# Mutating a nanobody against a Motiliproteus STAS/SEC14 domain-containing protein

The target was a STAS/SEC14 domain-containing protein from Motiliproteus.

Target sequence: MLMKLEQSSTGILGFLASGRLTDNDYKNFLIPAVKTAIDESGQVRLLFQLDGFRGWDIQAAWDDLIFGMEINRNVEKIAIVGDSRWEHWVARLVKALTHGEARHFSLDHVDDAWDWLED

Starting nanobody, numbered sequentially along the chain: QVQLQESGGGLVQAGGSLRLTCALSERNSGIVELGWFRQPPGKEREFVASLLVRSGGTHYTDSVKGRFTISRDNAENTLYLQMNSLKTEDTAVYYCAAWRLFGNLETNEFDYWGQGTQVTVSS

This is the structural model for those sequences.
């Protein structure tokens, strides 16, 4: 499940992620929200807060082209707020980027994540 | 799921060259990094080189810098390792490997591995 956070602002989108991320969450919620923000601001910065998040139920049908084009072209920063297991996944995410930065923050440092996105 | 198949290993004299090939079974599998590893006789498997699929960025272990070149042919869905100026210490089983964006969260290890190809460098 994916939910937009009220702390979101122009060019800075926050999401709460819980349970498993599905293809529907990606295609019908996340991508449209990010595309709309890119259309309005040109460049965007993202925060994902992981609360009871168990990973993804995403098929191999996630196209590298679609995901990479949208993330790499117009996303400047990605903050992942979650427990220490998510540091390993952020390492993979950094390797998927051609531009921008990604960082992991622990759950008790969510304010640091928002501050970093505002730099 | 991705299957990886290495080829191009063999026996070569020191100073010679070999080109290893890794065929990937699927093109669009969420892979973010492709790599070559090797296991010398009686030693643990060690990193050789890697290539970032999206940026094309490459990384090499120090002992092969300037001698080995990792590359990819998108049309053939293949990964290559060009090995020049081979030394006897390059003797090993060479493995290709792939790392997915949405892979196993519990480890930093690559998600898919080939079966390996033997490279033997004689003096």

Nothing was measured experimentally; all structures and binding effects are computational predictions.

## 1. S55G

With S55G, binding was expected to decrease relative to the starting design. Ser55, in CDR2, had only grazed the target's Thr98, and the variant could not be placed reliably. So marginal a contact hardly explained the loss, and serine stayed.

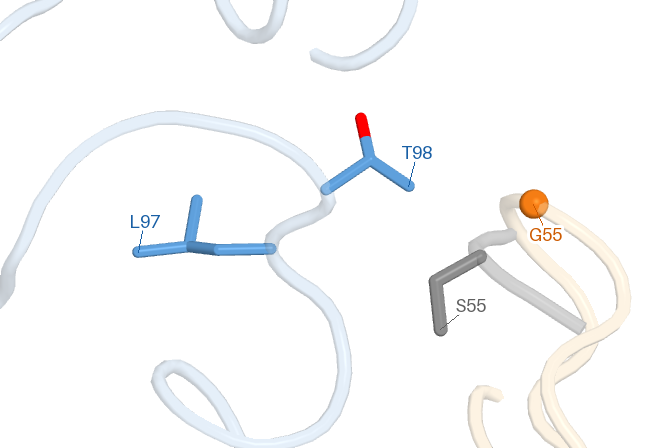
S55G near the target's Leu97 and Thr98, with the old side chain gray, the new one orange and target residues blue. Only one of the repeated predictions is pictured each time, with dashes for its possible hydrogen bonds; the text follows the consensus of the predictions, so the two can differ.

## 2. F102S

F102S was a predicted downgrade to binding and was dropped. Phe102, in CDR3, had nestled against the target's Trp56, Trp62 and Trp89, whereas the serine variant found no dependable pose. A small polar side chain probably left that aromatic surface uncovered.

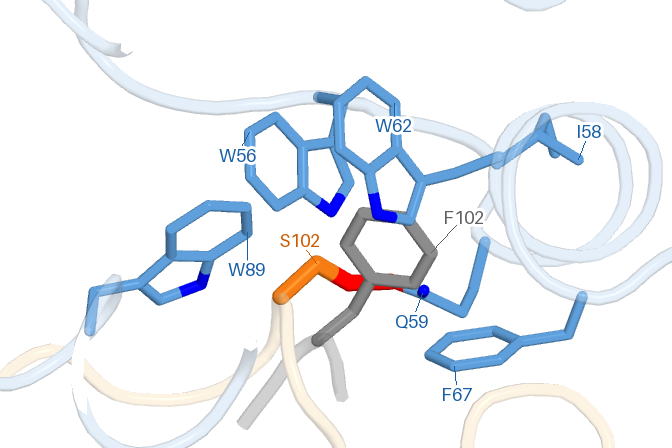
F102S with the target's Trp56, Trp62 and Trp89.

## 3. R54Y

In the R54Y variant, the modelled association was stronger, making it the running best. Arg54, in CDR2, had hydrogen-bonded to the backbone of the target's Asp64 and leaned on Ala96. Tyrosine kept only the Ala96 contact, so the contacts alone did not explain the gain.

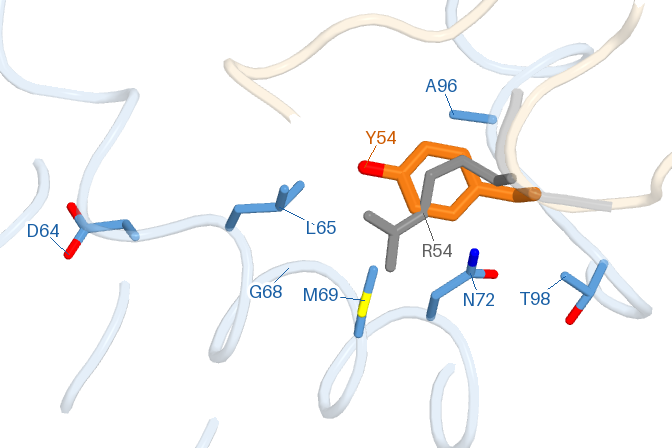
R54Y with the target's Asp64 and Ala96.

## 4. E106F

With E106F, the target was predicted to be held far more weakly, and the glutamate stayed. Glu106, in CDR3, had no steady target contact, and the variant's position was uncertain, leaving the cause unclear.

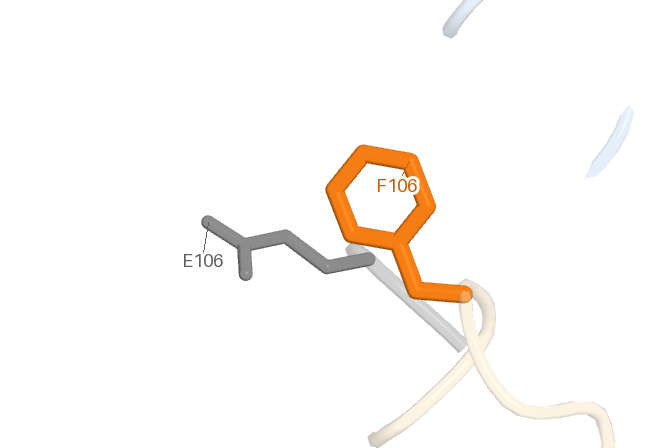
E106F laid onto the earlier design's pose, with no target residue close enough to draw.

## 5. G30R

G30R against the running best gave a large predicted advantage to the running best. Gly30, in CDR1, had just brushed the target's Trp62, and the arginine variant had no trustworthy pose. Perhaps the loop needed glycine's flexibility or lacked room for a long side chain.

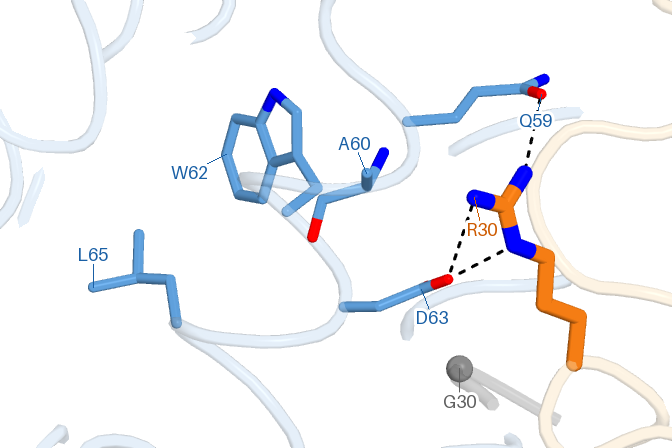
G30R near the target's Trp62 and Asp63.

## 6. R100L

R100L made the nanobody a better predicted binder and was carried forward. Arg100, in CDR3, had only skimmed the target's Ile58, Trp62 and Arg92; Leu100 hydrogen-bonded to Arg92 through its backbone. The binder's Val32 also gained contact with the target's Lys95, and its Leu101 with Phe67. Removing a positive charge near Arg92 may have let the loop settle.

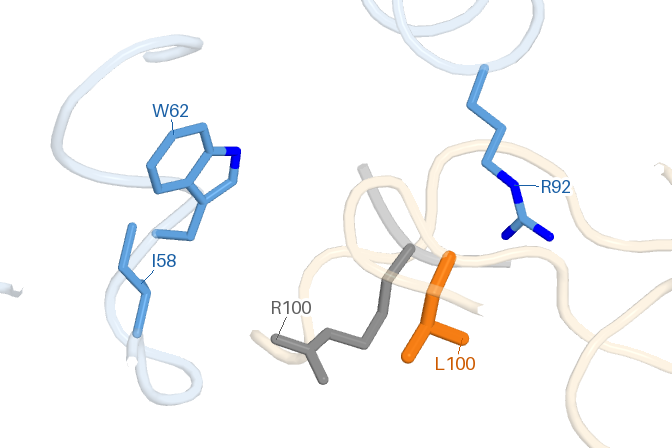
R100L with the target's Ile58, Trp62 and Arg92.

## 7. L52D and L101M

With L52D and L101M together, binding was expected to decrease, and neither was kept. In CDR2, Asp52 replaced leucine's nonpolar contact with the target's Lys95 with a salt bridge. In CDR3, Met101 retained leucine's contacts with the target's Trp62, Trp89, Arg92 and Leu93 but lost Phe67. The binder's Asn108 gained contact with the target's His88. Either mutation could have been responsible.

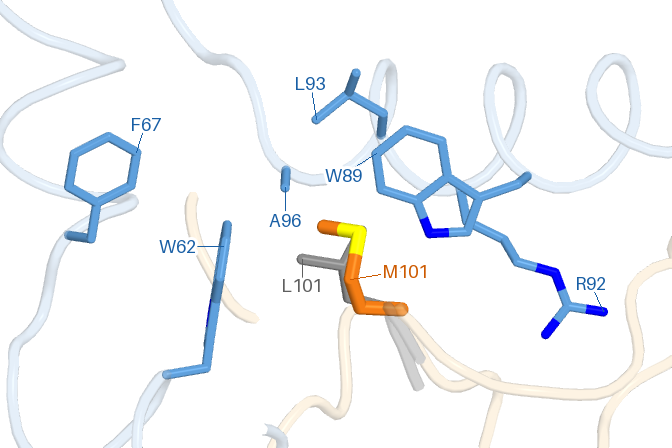
L101M with the target's Trp62, Phe67, Trp89, Arg92 and Leu93.

## 8. N28D, G103Y and N108A

N28D, G103Y and N108A amounted to a large predicted downgrade and were discarded. Asn28, in CDR1, had rested against the target's Asp63. In CDR3, Gly103 had grazed the target's Trp56 and Arg92, and Asn108 its His88. The variant could not be positioned reliably; repulsion from Asp63 and crowding by tyrosine were both plausible, but neither was isolated.

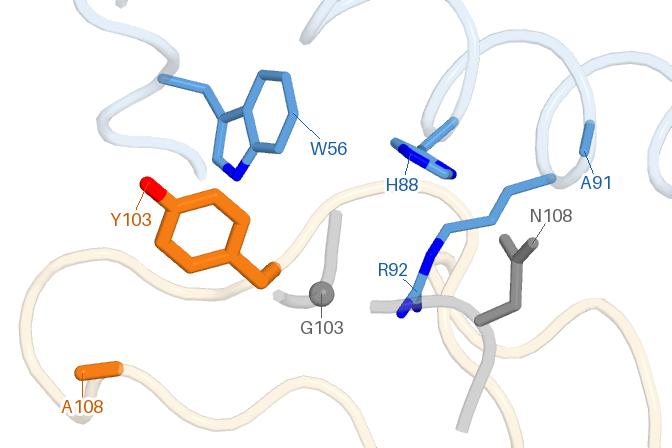
G103Y and N108A laid onto the earlier design's pose, near the target's Trp56, His88 and Arg92.

## 9. L101W

In the L101W variant, the computed association was far weaker, so leucine stayed. Leu101 had sat among the target's Trp62, Phe67, Trp89, Arg92 and Leu93, its backbone hydrogen-bonded to Trp89. Tryptophan gave no dependable pose, suggesting that this largely hydrophobic pocket was too small for it.

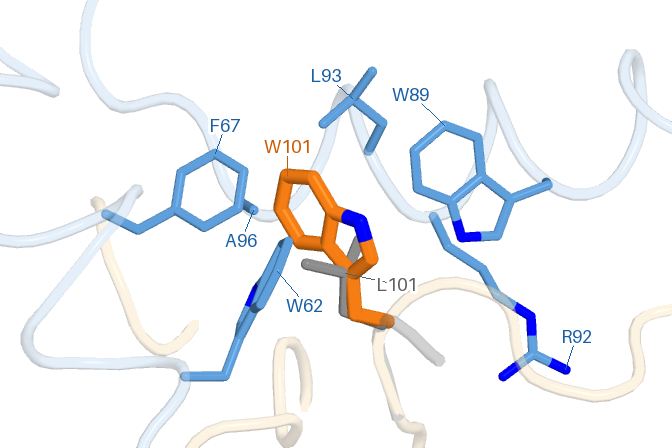
L101W laid onto the earlier design's pose, among the target's Trp62, Phe67, Trp89 and Leu93.

## 10. L100I

With L100I, the target was predicted to be held about equally tightly, and leucine was retained. Both residues hydrogen-bonded to the target's Arg92 through the backbone, which may be why side-chain branching mattered little.

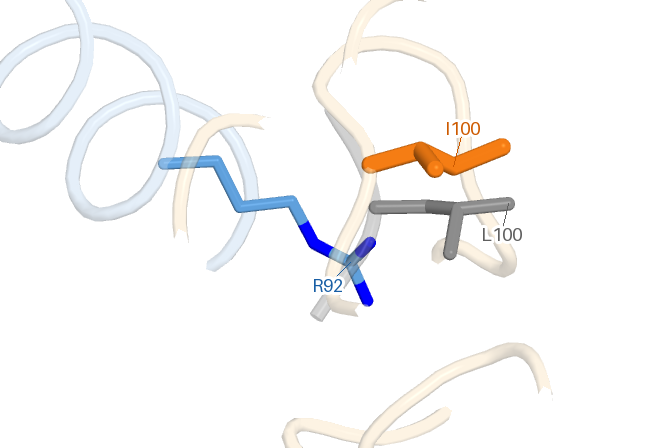
L100I beside the target's Arg92.

## 11. W99L and N104G

W99L with N104G had the predicted advantage over the running best and replaced it. Both lay in CDR3. Leu99 lay against the target's Arg92 and Lys95, as tryptophan had, and Gly104 preserved asparagine's backbone hydrogen bond to Arg92. Smaller residues may have eased the loop's fit, but the unchanged contacts credited neither mutation.

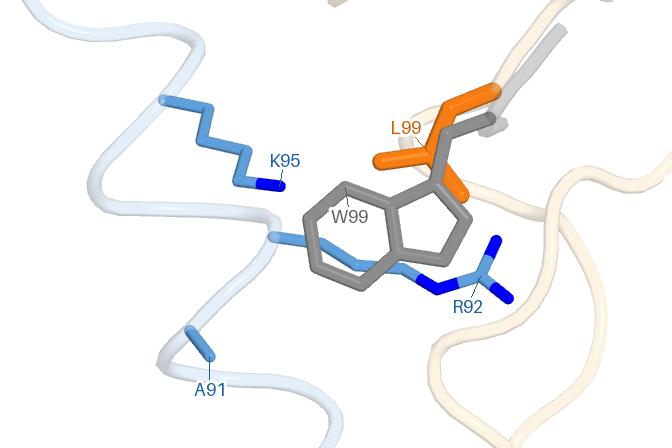
W99L with the target's Arg92 and Lys95.

## 12. F102Y, G104N and N108P

F102Y, G104N and N108P made the nanobody a poorer predicted binder and were not kept. Tyr102 touched the target's Trp56 and Ile58 but lost phenylalanine's contacts with Trp62 and Trp89 and its backbone hydrogen bond to Trp56. Asn104 kept the backbone bond to the target's Arg92, and Pro108 met His88 more fully than asparagine had. The losses at 102 were a plausible, unproven cause.

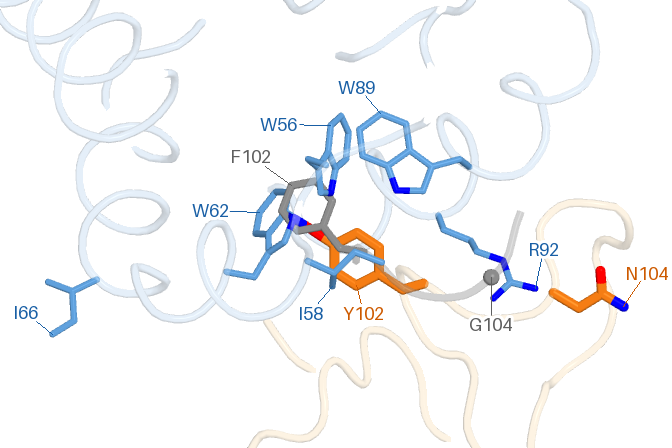
F102Y and G104N with the target's Trp56, Ile58, Trp89 and Arg92.

## 13. L99N

With L99N, binding was expected to decrease, and leucine stayed. Asn99 hydrogen-bonded to the target's Arg92 but gave up leucine's packing against Arg92 and Lys95. The binder's Asn108 gained packing and a hydrogen bond with His88, but its Val32 lost Lys95, Leu101 lost Arg92, and Thr107 lost its backbone bond to Arg92. Nonpolar contact with these long basic side chains apparently mattered more than the new bonds.

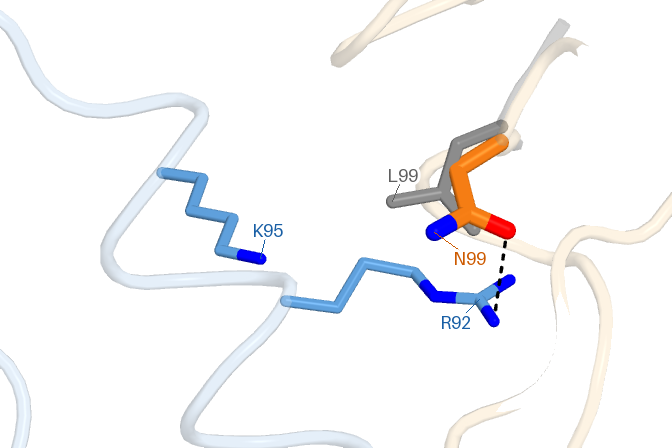
L99N with the target's Arg92 and Lys95.

## 14. F102S

F102S, tried on the newer background, was again a predicted downgrade and was dropped. Ser102 touched only the target's Gln59, abandoning Trp56, Trp62, Trp89 and the backbone bond to Trp56. The binder's Gly104 lost its bond to Arg92, though Asn108 gained contact with His88. Hydrophobic bulk at 102 seemed to anchor the loop.

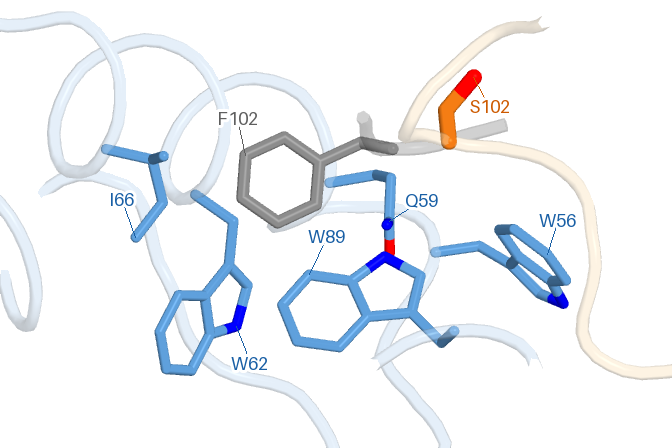
F102S with the target's Trp56, Gln59, Trp62 and Trp89.

## 15. V32I, L105Y and N108D

With V32I, L105Y and N108D, the modelled association was stronger, and all three were carried forward. In CDR1, Ile32 kept valine's contact with the target's Ala96 and exchanged Lys95 for Arg92. In CDR3, Tyr105 covered the target's Trp56, Trp86 and Trp89, as leucine had, while Asp108 turned a glancing contact with His88 into packing and a hydrogen bond. The binder's Glu106 reached the target's Arg85, and Leu99 lost Lys95. Aromatic contact and the His88 bond may both have helped, but no mutation was tested alone.

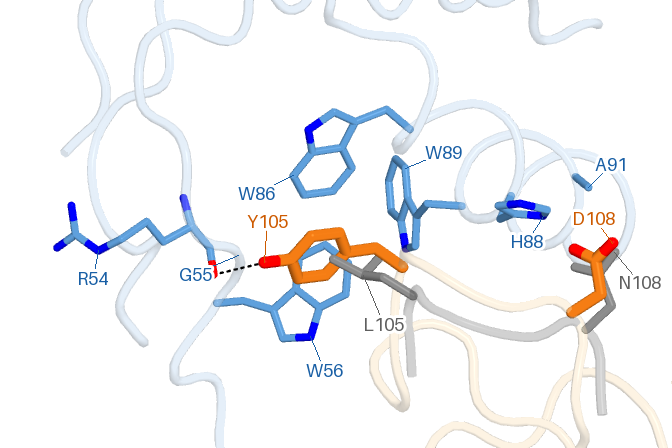
L105Y and N108D with the target's Trp56, Trp86, His88 and Trp89.

## 16. F102M

With F102M, the target was predicted to be held about as tightly, so phenylalanine stayed. Met102 kept the contacts with the target's Trp56 and Trp89 and the backbone bond to Trp56, trading Ile58 for Tyr26. A sizeable hydrophobic side chain apparently sufficed without a ring.

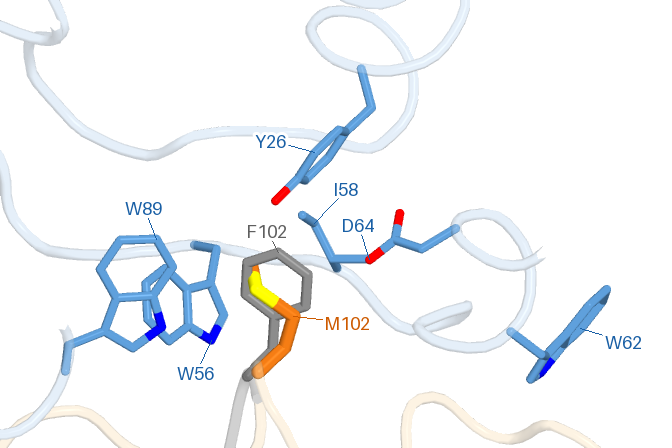
F102M with the target's Tyr26, Trp56, Ile58 and Trp89.

## The best design and what the target wanted

Design 15 was the best overall, carrying V32I, R54Y, W99L, R100L, N104G, L105Y and N108D. Its predicted binding was far better than the starting design's, with moderate confidence in the modelled interface.

Final sequence: QVQLQESGGGLVQAGGSLRLTCALSERNSGIIELGWFRQPPGKEREFVASLLVYSGGTHYTDSVKGRFTISRDNAENTLYLQMNSLKTEDTAVYYCAALLLFGGYETDEFDYWGQGTQVTVSS

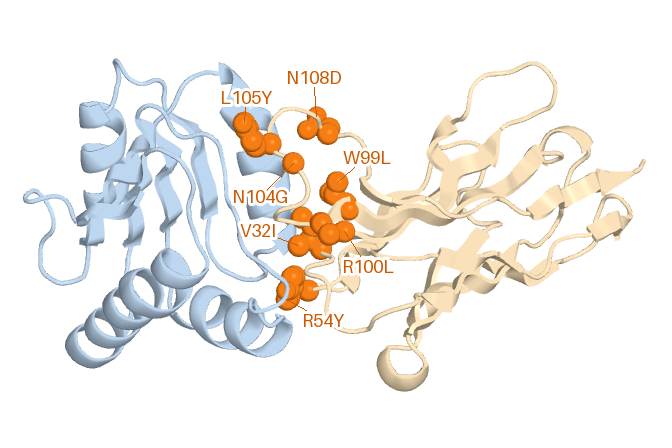
The final complex, with the target pale blue, the binder pale orange and side chains that differ from the start as orange spheres.

The predictions favored a hydrophobic CDR3 over the target's tryptophan-rich surface: leucine at 101 between Phe67, Trp89 and Leu93, and phenylalanine or methionine at 102 against Trp56 and Trp89. Tyr105 extended that cover to Trp86, though it arrived with other mutations. Outside CDR3, tyrosine was preferred to arginine at 54, by the target's Phe67 and Ala96.

The target's Arg92 was the polar hub, bonding to the binder's backbone at 100, 104, 107 and 109 and forming a salt bridge with Asp111. Beside it, the models favored nonpolar residues: leucine at 99, and leucine or isoleucine at 100. Around the edge, the binder's Glu33, Glu106 and Asp108 paired with the target's Lys95, Arg85 and His88, respectively.

The predictions argued against small polar residues at 99 and 102, tryptophan at 101 and arginine at 100. They also disfavored replacing Gly30 with arginine, Ser55 with glycine or Glu106 with phenylalanine, even though those residues had little or no target contact when mutated.